# Side-chain swaps in a minibinder against a DUF6968 protein

The surface that the binder covered on its target, a DUF6968 domain-containing protein from Gammaproteobacteria, lay where strands met a helical face. The strands presented isoleucines, a histidine and backbone groups open to hydrogen bonding. The helical face mixed nonpolar side chains with charges of both signs, and loops bordered the site.

Target sequence: MALVSKLSDVIATREIELVLKDGAKETYLVSIARPELAETRDSYVCAHEFLSETFEKIINIHGVDPFQALELSIKSIAPYLEYLERKRGGIFHFSGEPGHCFPKSKQV

The starting design was an 89-residue minibinder that met this surface with its first and fifth helices.

Starting sequence: SSELEKLYVELVKYMQGDDVEDIANIAGKIIKEAKKKGADKEAVEKIKSKFDKFIKVLKEEGIKPKNAPKNKEAYKLYEQIVILIVIEL

Modelled complex:
Amino acid sequence: MALVSKLSDVIATREIELVLKDGAKETYLVSIARPELAETRDSYVCAHEFLSETFEKIINIHGVDPFQALELSIKSIAPYLEYLERKRGGIFHFSGEPGHCFPKSKQV
Amino acid sequence: SSELEKLYVELVKYMQGDDVEDIANIAGKIIKEAKKKGADKEAVEKIKSKFDKFIKVLKEEGIKPKNAPKNKEAYKLYEQIVILIVIEL
């Protein structure tokens, strides 16, 4: 039951719960790593991870500097979770309340 | 795919530059590689559409790629492109 991230240098995590239509619940650990210079040295990368007992996905977001990589990485979390909600037929809960509470792209 | 990631890194590199045509060229390469790898047709069309709109905004507003973050519409399109690439491809 303990979920352990595969990312190095994790800087933040959030535990959320996918609640499916049949009432089943799946715990997810969302982790984000420190932005760092990519091996190519052409970009900075900020990785984040979605982890459950049955699912693991690591997403590498590249940016021109550490701030851009971090900002884009954070902003890409919510869309992926919402994709999982549609795919699995469920809704994520945070702290027992519906909603994952990750920030979304700001409307202009 | 490691090839799509290389192209994505090239996109980020060109986003530091001055020439919108570099963005158009790399967009074409990303779309071609996505099709070659059998990516979902609808996803590829969404990404192409977002690239076309992004390039149009840059050209119409006279914005160099490196200045895209200063324009809210352009940067929102760029964010959506990044998200689609990493989620759908």

All structures and effects on binding described here were computed, and none was measured in a laboratory. Each variant was made from the best design so far, the incumbent, and compared with it.

## Y8N and I83H

The binder was altered by Y8N and I83H, and its predicted grip on the target loosened. In helix 1, Y8 had lain against target H62 and hydrogen-bonded to its backbone, whereas the shorter asparagine made no lasting contact. In helix 5, H83 preserved the isoleucine's contacts with target S76 and P79 and added a bond to the backbone of target K75, but binder V86 lost target I61. The missing tyrosine was a plausible cause, though neither swap was tested alone.

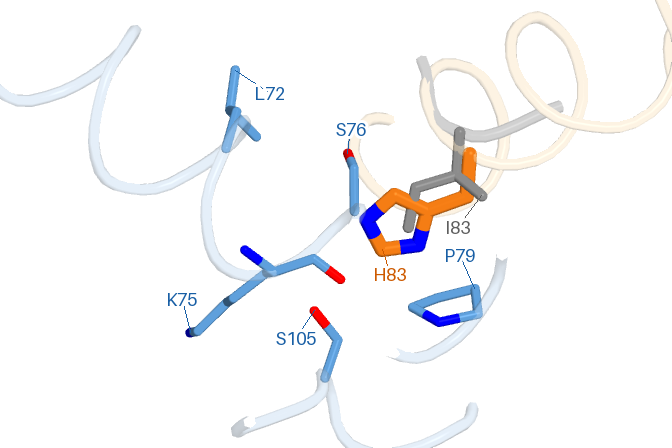
Binder swap I83H beside target K75, S76 and P79, with the old side chain in gray, the new one in orange and target residues in blue. Dashes in these pictures mark polar contacts in a single prediction; only those that persist from model to model count as bonds in the text.

## K76D and Q80N

The predicted affinity of the K76D and Q80N variant, set against the incumbent, came out ahead. In helix 5, K76 had only grazed target Q107, and Q80 had lacked a steady partner. Now D76 rested against target V108, while N80 hydrogen-bonded to the backbone of target K106 and V108. Binder K50 and L77 also reached that valine. Engaging the target's C-terminal tail probably accounted for the gain, and both swaps were carried forward.

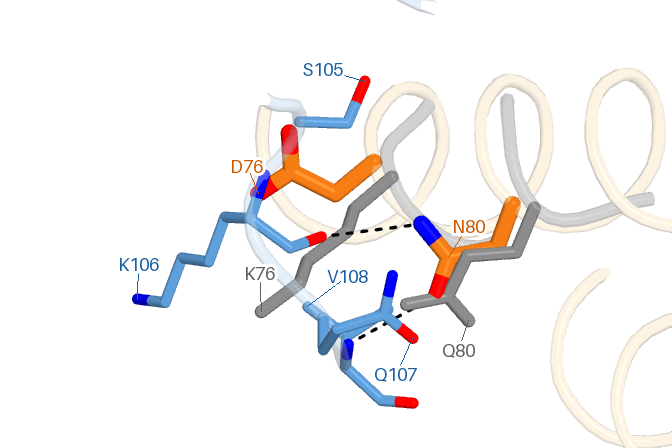
Binder swaps Q80N and K76D with target S105, K106, Q107 and V108.

## Q16E and Y75A

When the binder underwent Q16E and Y75A, its complex was predicted to form less readily. Q16, in helix 1, had hydrogen-bonded to the backbone of target D42. Glutamate stayed against target V64 but lost that bond and brought a negative charge toward the aspartate. In helix 5, alanine gave up the tyrosine's hydrogen bond and packing with target Q68. Either loss could have been responsible.

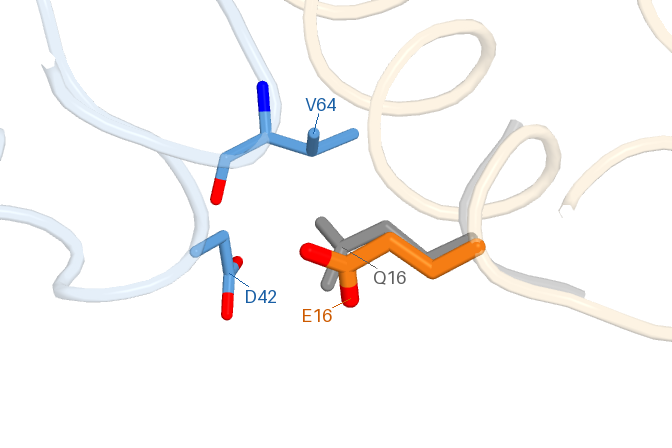
Binder swap Q16E with target D42 and V64.

## V12G and D76S

Against the target, V12G and D76S made for a far worse binder in the prediction. V12 had nestled among target S43, H62, G63 and V64, while glycine merely brushed V64. Serine at binder position 76 maintained the contact with target V108. Suspicion therefore fell mainly on the glycine, which removed nonpolar surface and may also have destabilized helix 1.

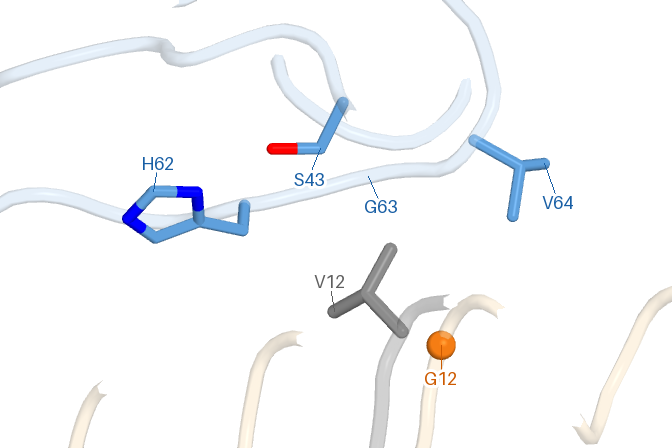
Binder swap V12G with target S43, H62, G63 and V64.

## E79K

The E79K swap compromised predicted affinity. Binder E79, in helix 5, had sat near two opposite target charges, forming a salt bridge with K75 while tolerating E71, and had hydrogen-bonded to target S105. Lysine reversed the arrangement, pairing with target E71 and facing the like charge of target K75. It still touched target L72, but the serine bond was gone and binder Y75 no longer leaned on target Q68. The two salt bridges did not appear interchangeable.

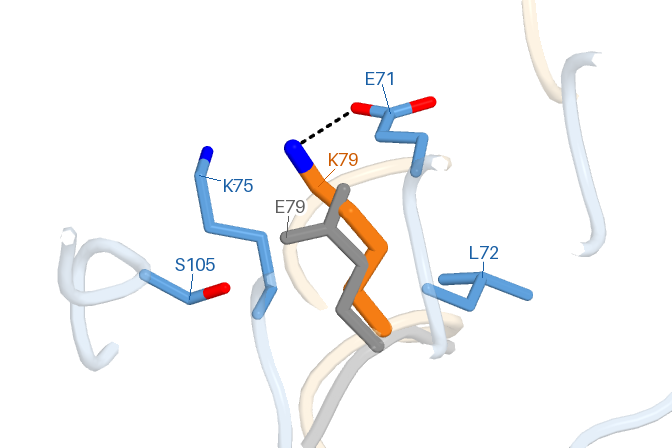
Binder swap E79K with target E71, L72, K75 and S105.

## Y75H and V82K

The binder was altered by Y75H and V82K, and its modelled grip loosened greatly. These helix 5 positions had held target Q68 and I61, respectively. The variant could not be placed reliably on the target, so its contacts were unknown. Burying a lysine against an isoleucine would be costly, but the histidine may have contributed too.

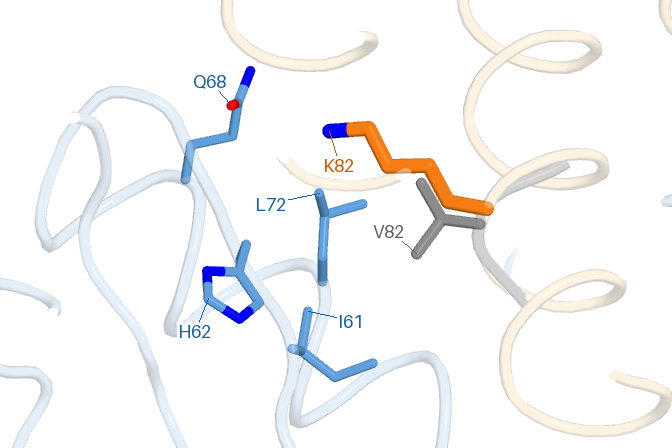
Binder swap V82K with target I61, H62, Q68 and L72.

## V9T and Q16F

The computed affinity of the V9T and Q16F variant came out behind the incumbent's. Threonine, similar to valine in shape, remained against target H62. Phenylalanine touched target V64 but had no polar group for the backbone of target D42. Elsewhere, binder E5 lost its bond to target H62 and binder V12 parted from target V64, although binder Y75 gained a bond to target E71. The pattern suggested a less well seated helix 1.

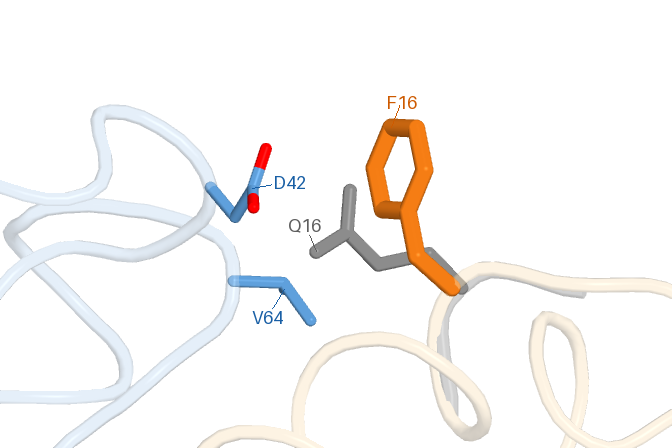
Binder swap Q16F with target D42 and V64.

## E5A

When the binder underwent E5A, its complex was expected to form about as readily as before. Alanine removed a hydrogen bond from helix 1 to target H62, and binder V12 lost touch with target S43. Neither contact seemed worth much, the bond perhaps because water could replace it. The incumbent stayed.

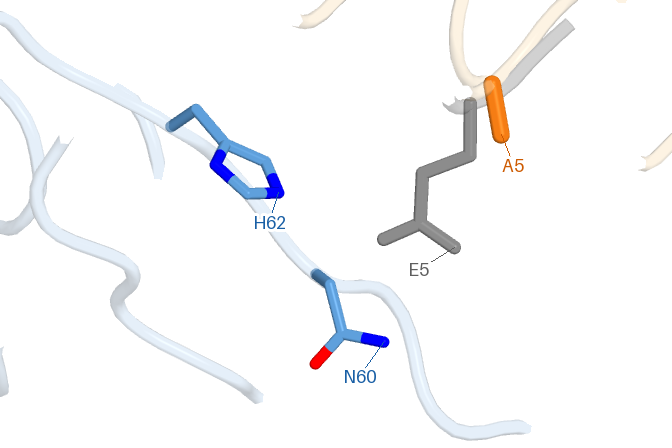
Binder swap E5A with target N60 and H62.

## V86R

Against the target, V86R made for an essentially unchanged binder in the model and was not retained. The helix 5 valine had rested on target I59 and I61. Arginine kept the latter contact and hydrogen-bonded to the backbone of target N60, while binder E5 and V12 lost target H62 and S43, respectively. Gains and losses may have cancelled.

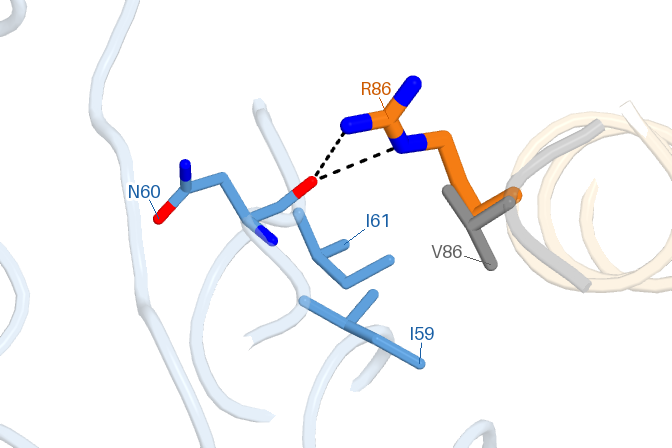
Binder swap V86R with target I59, N60 and I61.

## K50R and I87P

Together, K50R and I87P compromised predicted affinity. In helix 3, arginine reproduced the lysine's bond to the backbone of target V108. In helix 5, I87 had lain against target P79 and Y80, whereas proline only skimmed target Y80 and Y83. Helix 5 picked up other contacts, but helix 1 shed some. Proline, which lacks the backbone hydrogen that helices use for bonding, was the likelier cause.

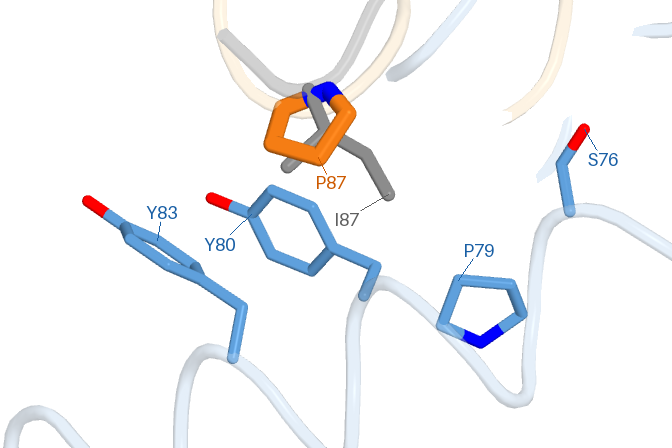
Binder swap I87P with target S76, P79, Y80 and Y83.

## Y8K and V12F

The binder was altered by Y8K and V12F, and its predicted grip became much looser. Lysine, like asparagine earlier, lost the tyrosine's hold on target H62. Phenylalanine touched the same target residues as valine had, though its bulk may have displaced the binder. Binder I87 gained target Y83, but binder K50 and D76 both let go of target V108. The share due to each swap remained unresolved.

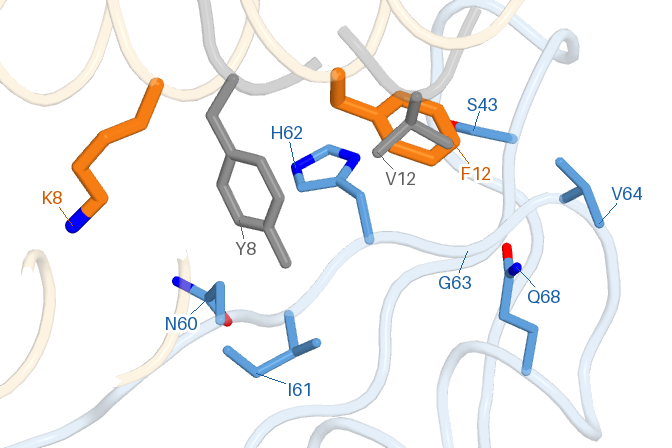
Binder swaps V12F and Y8K with target S43, I61, H62, G63 and V64.

## E5D

The predicted affinity of the E5D variant came out about even, and the incumbent remained. Aspartate preserved the charge but, being shorter, did not sustain the bond to target H62. As with alanine, that bond appeared dispensable.

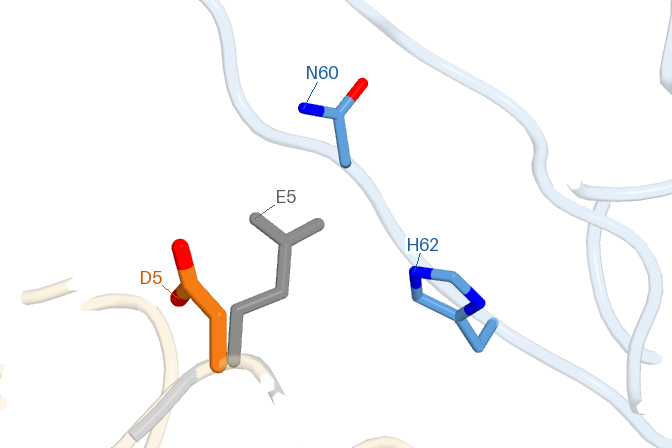
Binder swap E5D with target N60 and H62.

## Q16K

When the binder underwent Q16K, its complex was predicted to form more readily. Like glutamine, lysine bonded to the backbone of target D42 and lay against target V64, so the contacts alone did not explain the gain. A positive charge near the aspartate may have added attraction, although no salt bridge was seen. The swap joined the incumbent.

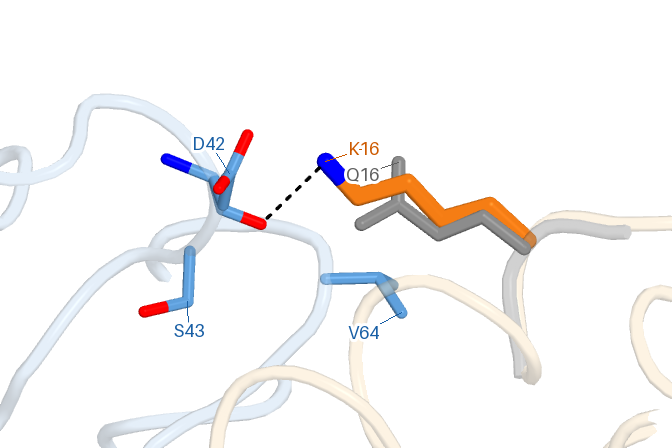
Binder swap Q16K with target D42, S43 and V64.

## K16H

Against the target, K16H made for a binder predicted to be far worse. Histidine still touched target V64 but lost the bond to the backbone of target D42, and binder E5 and V12 lost target H62 and V64, respectively. Shorter, stiffer and mostly uncharged, it probably could supply neither the reach nor the attraction of lysine, which was kept.

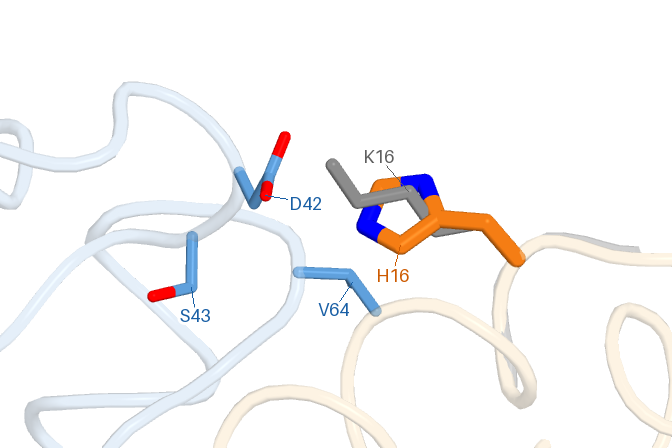
Binder swap K16H with target D42, S43 and V64.

## V86A

The V86A swap boosted predicted affinity and was carried forward. Alanine made only glancing contact with target I59, I61 and S76, where valine had pressed on both isoleucines, and binder I87 left target P79 and Y80. In helix 1, however, E5 gained a hydrogen bond and packing with target N60, and Y8 reached target I61. The smaller side chain may have let the binder settle more favorably against the strands.

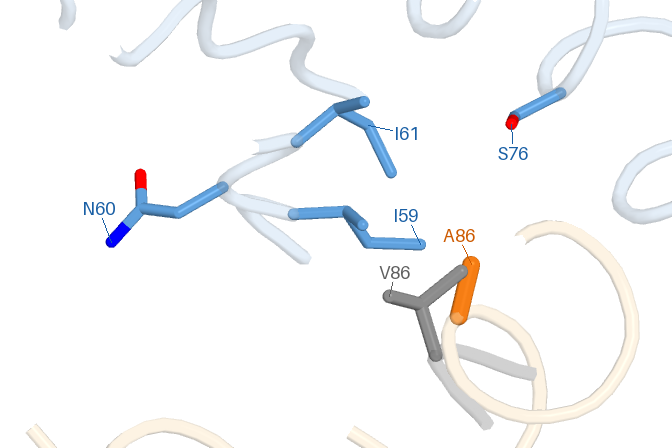
Binder swap V86A with target I59, N60, I61 and S76.

## E79N

The binder was altered by E79N, and its computed grip slackened sharply. Asparagine remained against target L72 but lost the salt bridge to target K75 and the bond to target S105, while binder I87 slipped from target Y83. Relief from the like charge of target E71 apparently did not compensate. Together with the lysine variant, this pointed to a need for the acidic side chain.

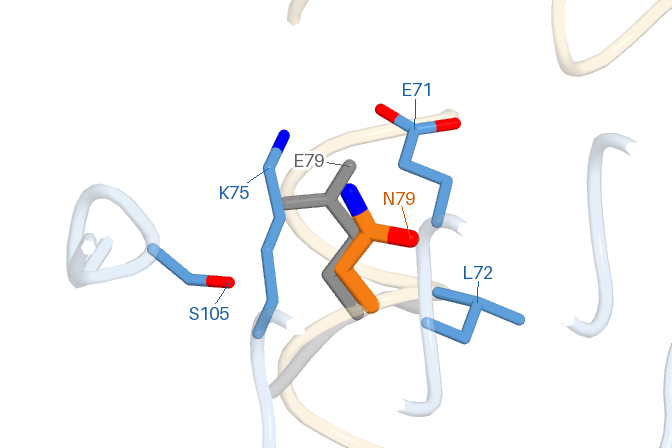
Binder swap E79N with target E71, L72, K75 and S105.

## L89M

The modelled affinity of the L89M variant came out roughly level with the incumbent's, and leucine was retained. This terminal binder residue held target K57 through a backbone hydrogen bond, which survived the change of side chain. An added contact between binder N80 and target V108 brought no clear benefit.

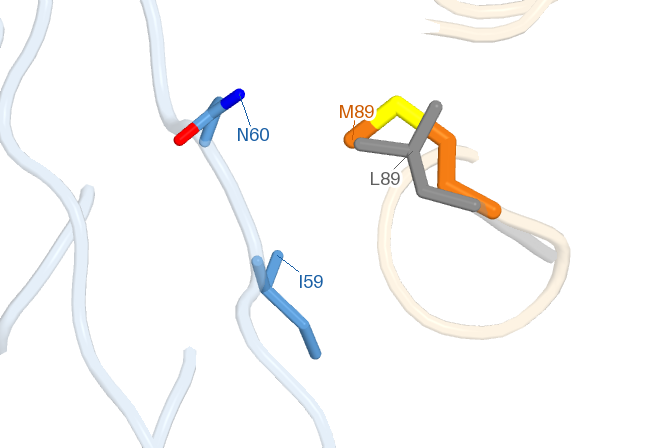
Binder swap L89M with target I59 and N60.

## The final design and the target's preferences

The best design overall carried Q16K, K76D, Q80N and V86A. It was predicted to bind far better than the starting design, and its interface was modelled with confidence.

Final sequence: SSELEKLYVELVKYMKGDDVEDIANIAGKIIKEAKKKGADKEAVEKIKSKFDKFIKVLKEEGIKPKNAPKNKEAYDLYENIVILIAIEL

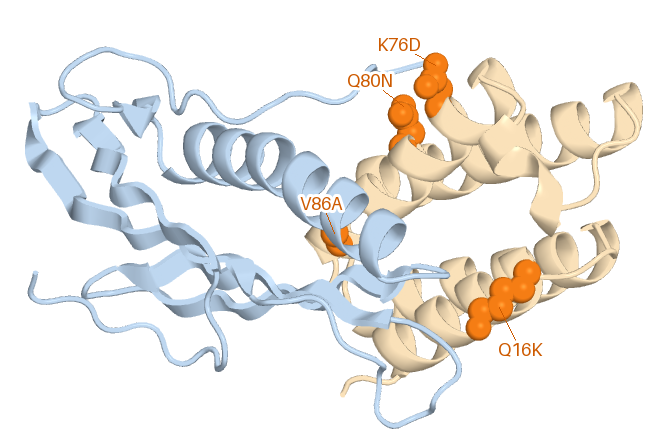
The whole final complex, with the target in pale blue, the binder in pale orange and side chains that differ from the start as orange spheres.

In binder helix 1, the predictions favored a tyrosine at position 8 against target H62, a compact valine at 12 beside target G63 and V64, and a long, positively charged hydrogen-bond donor at 16 for the backbone of target D42. In helix 5, they favored glutamate at 79 for target K75 and S105, tyrosine at 75 for target Q68, nonpolar side chains at 82, 83 and 87, and a small one at 86. Binder D76 and N80 helped as a pair near the target's tail, although their only contact in the final model was that of N80 with target Q107.

Single swaps supported the preferences at binder positions 16, 79 and 86, while the others rested on paired swaps and were less certain. Positions 5 and 89 tolerated the changes tried. The predictions weighed against removing the acid at 79 or placing a ring at 16 and, more tentatively, against losing the tyrosine at 8 or 75, glycine or a bulky ring at 12, a charge at 82 and proline at 87.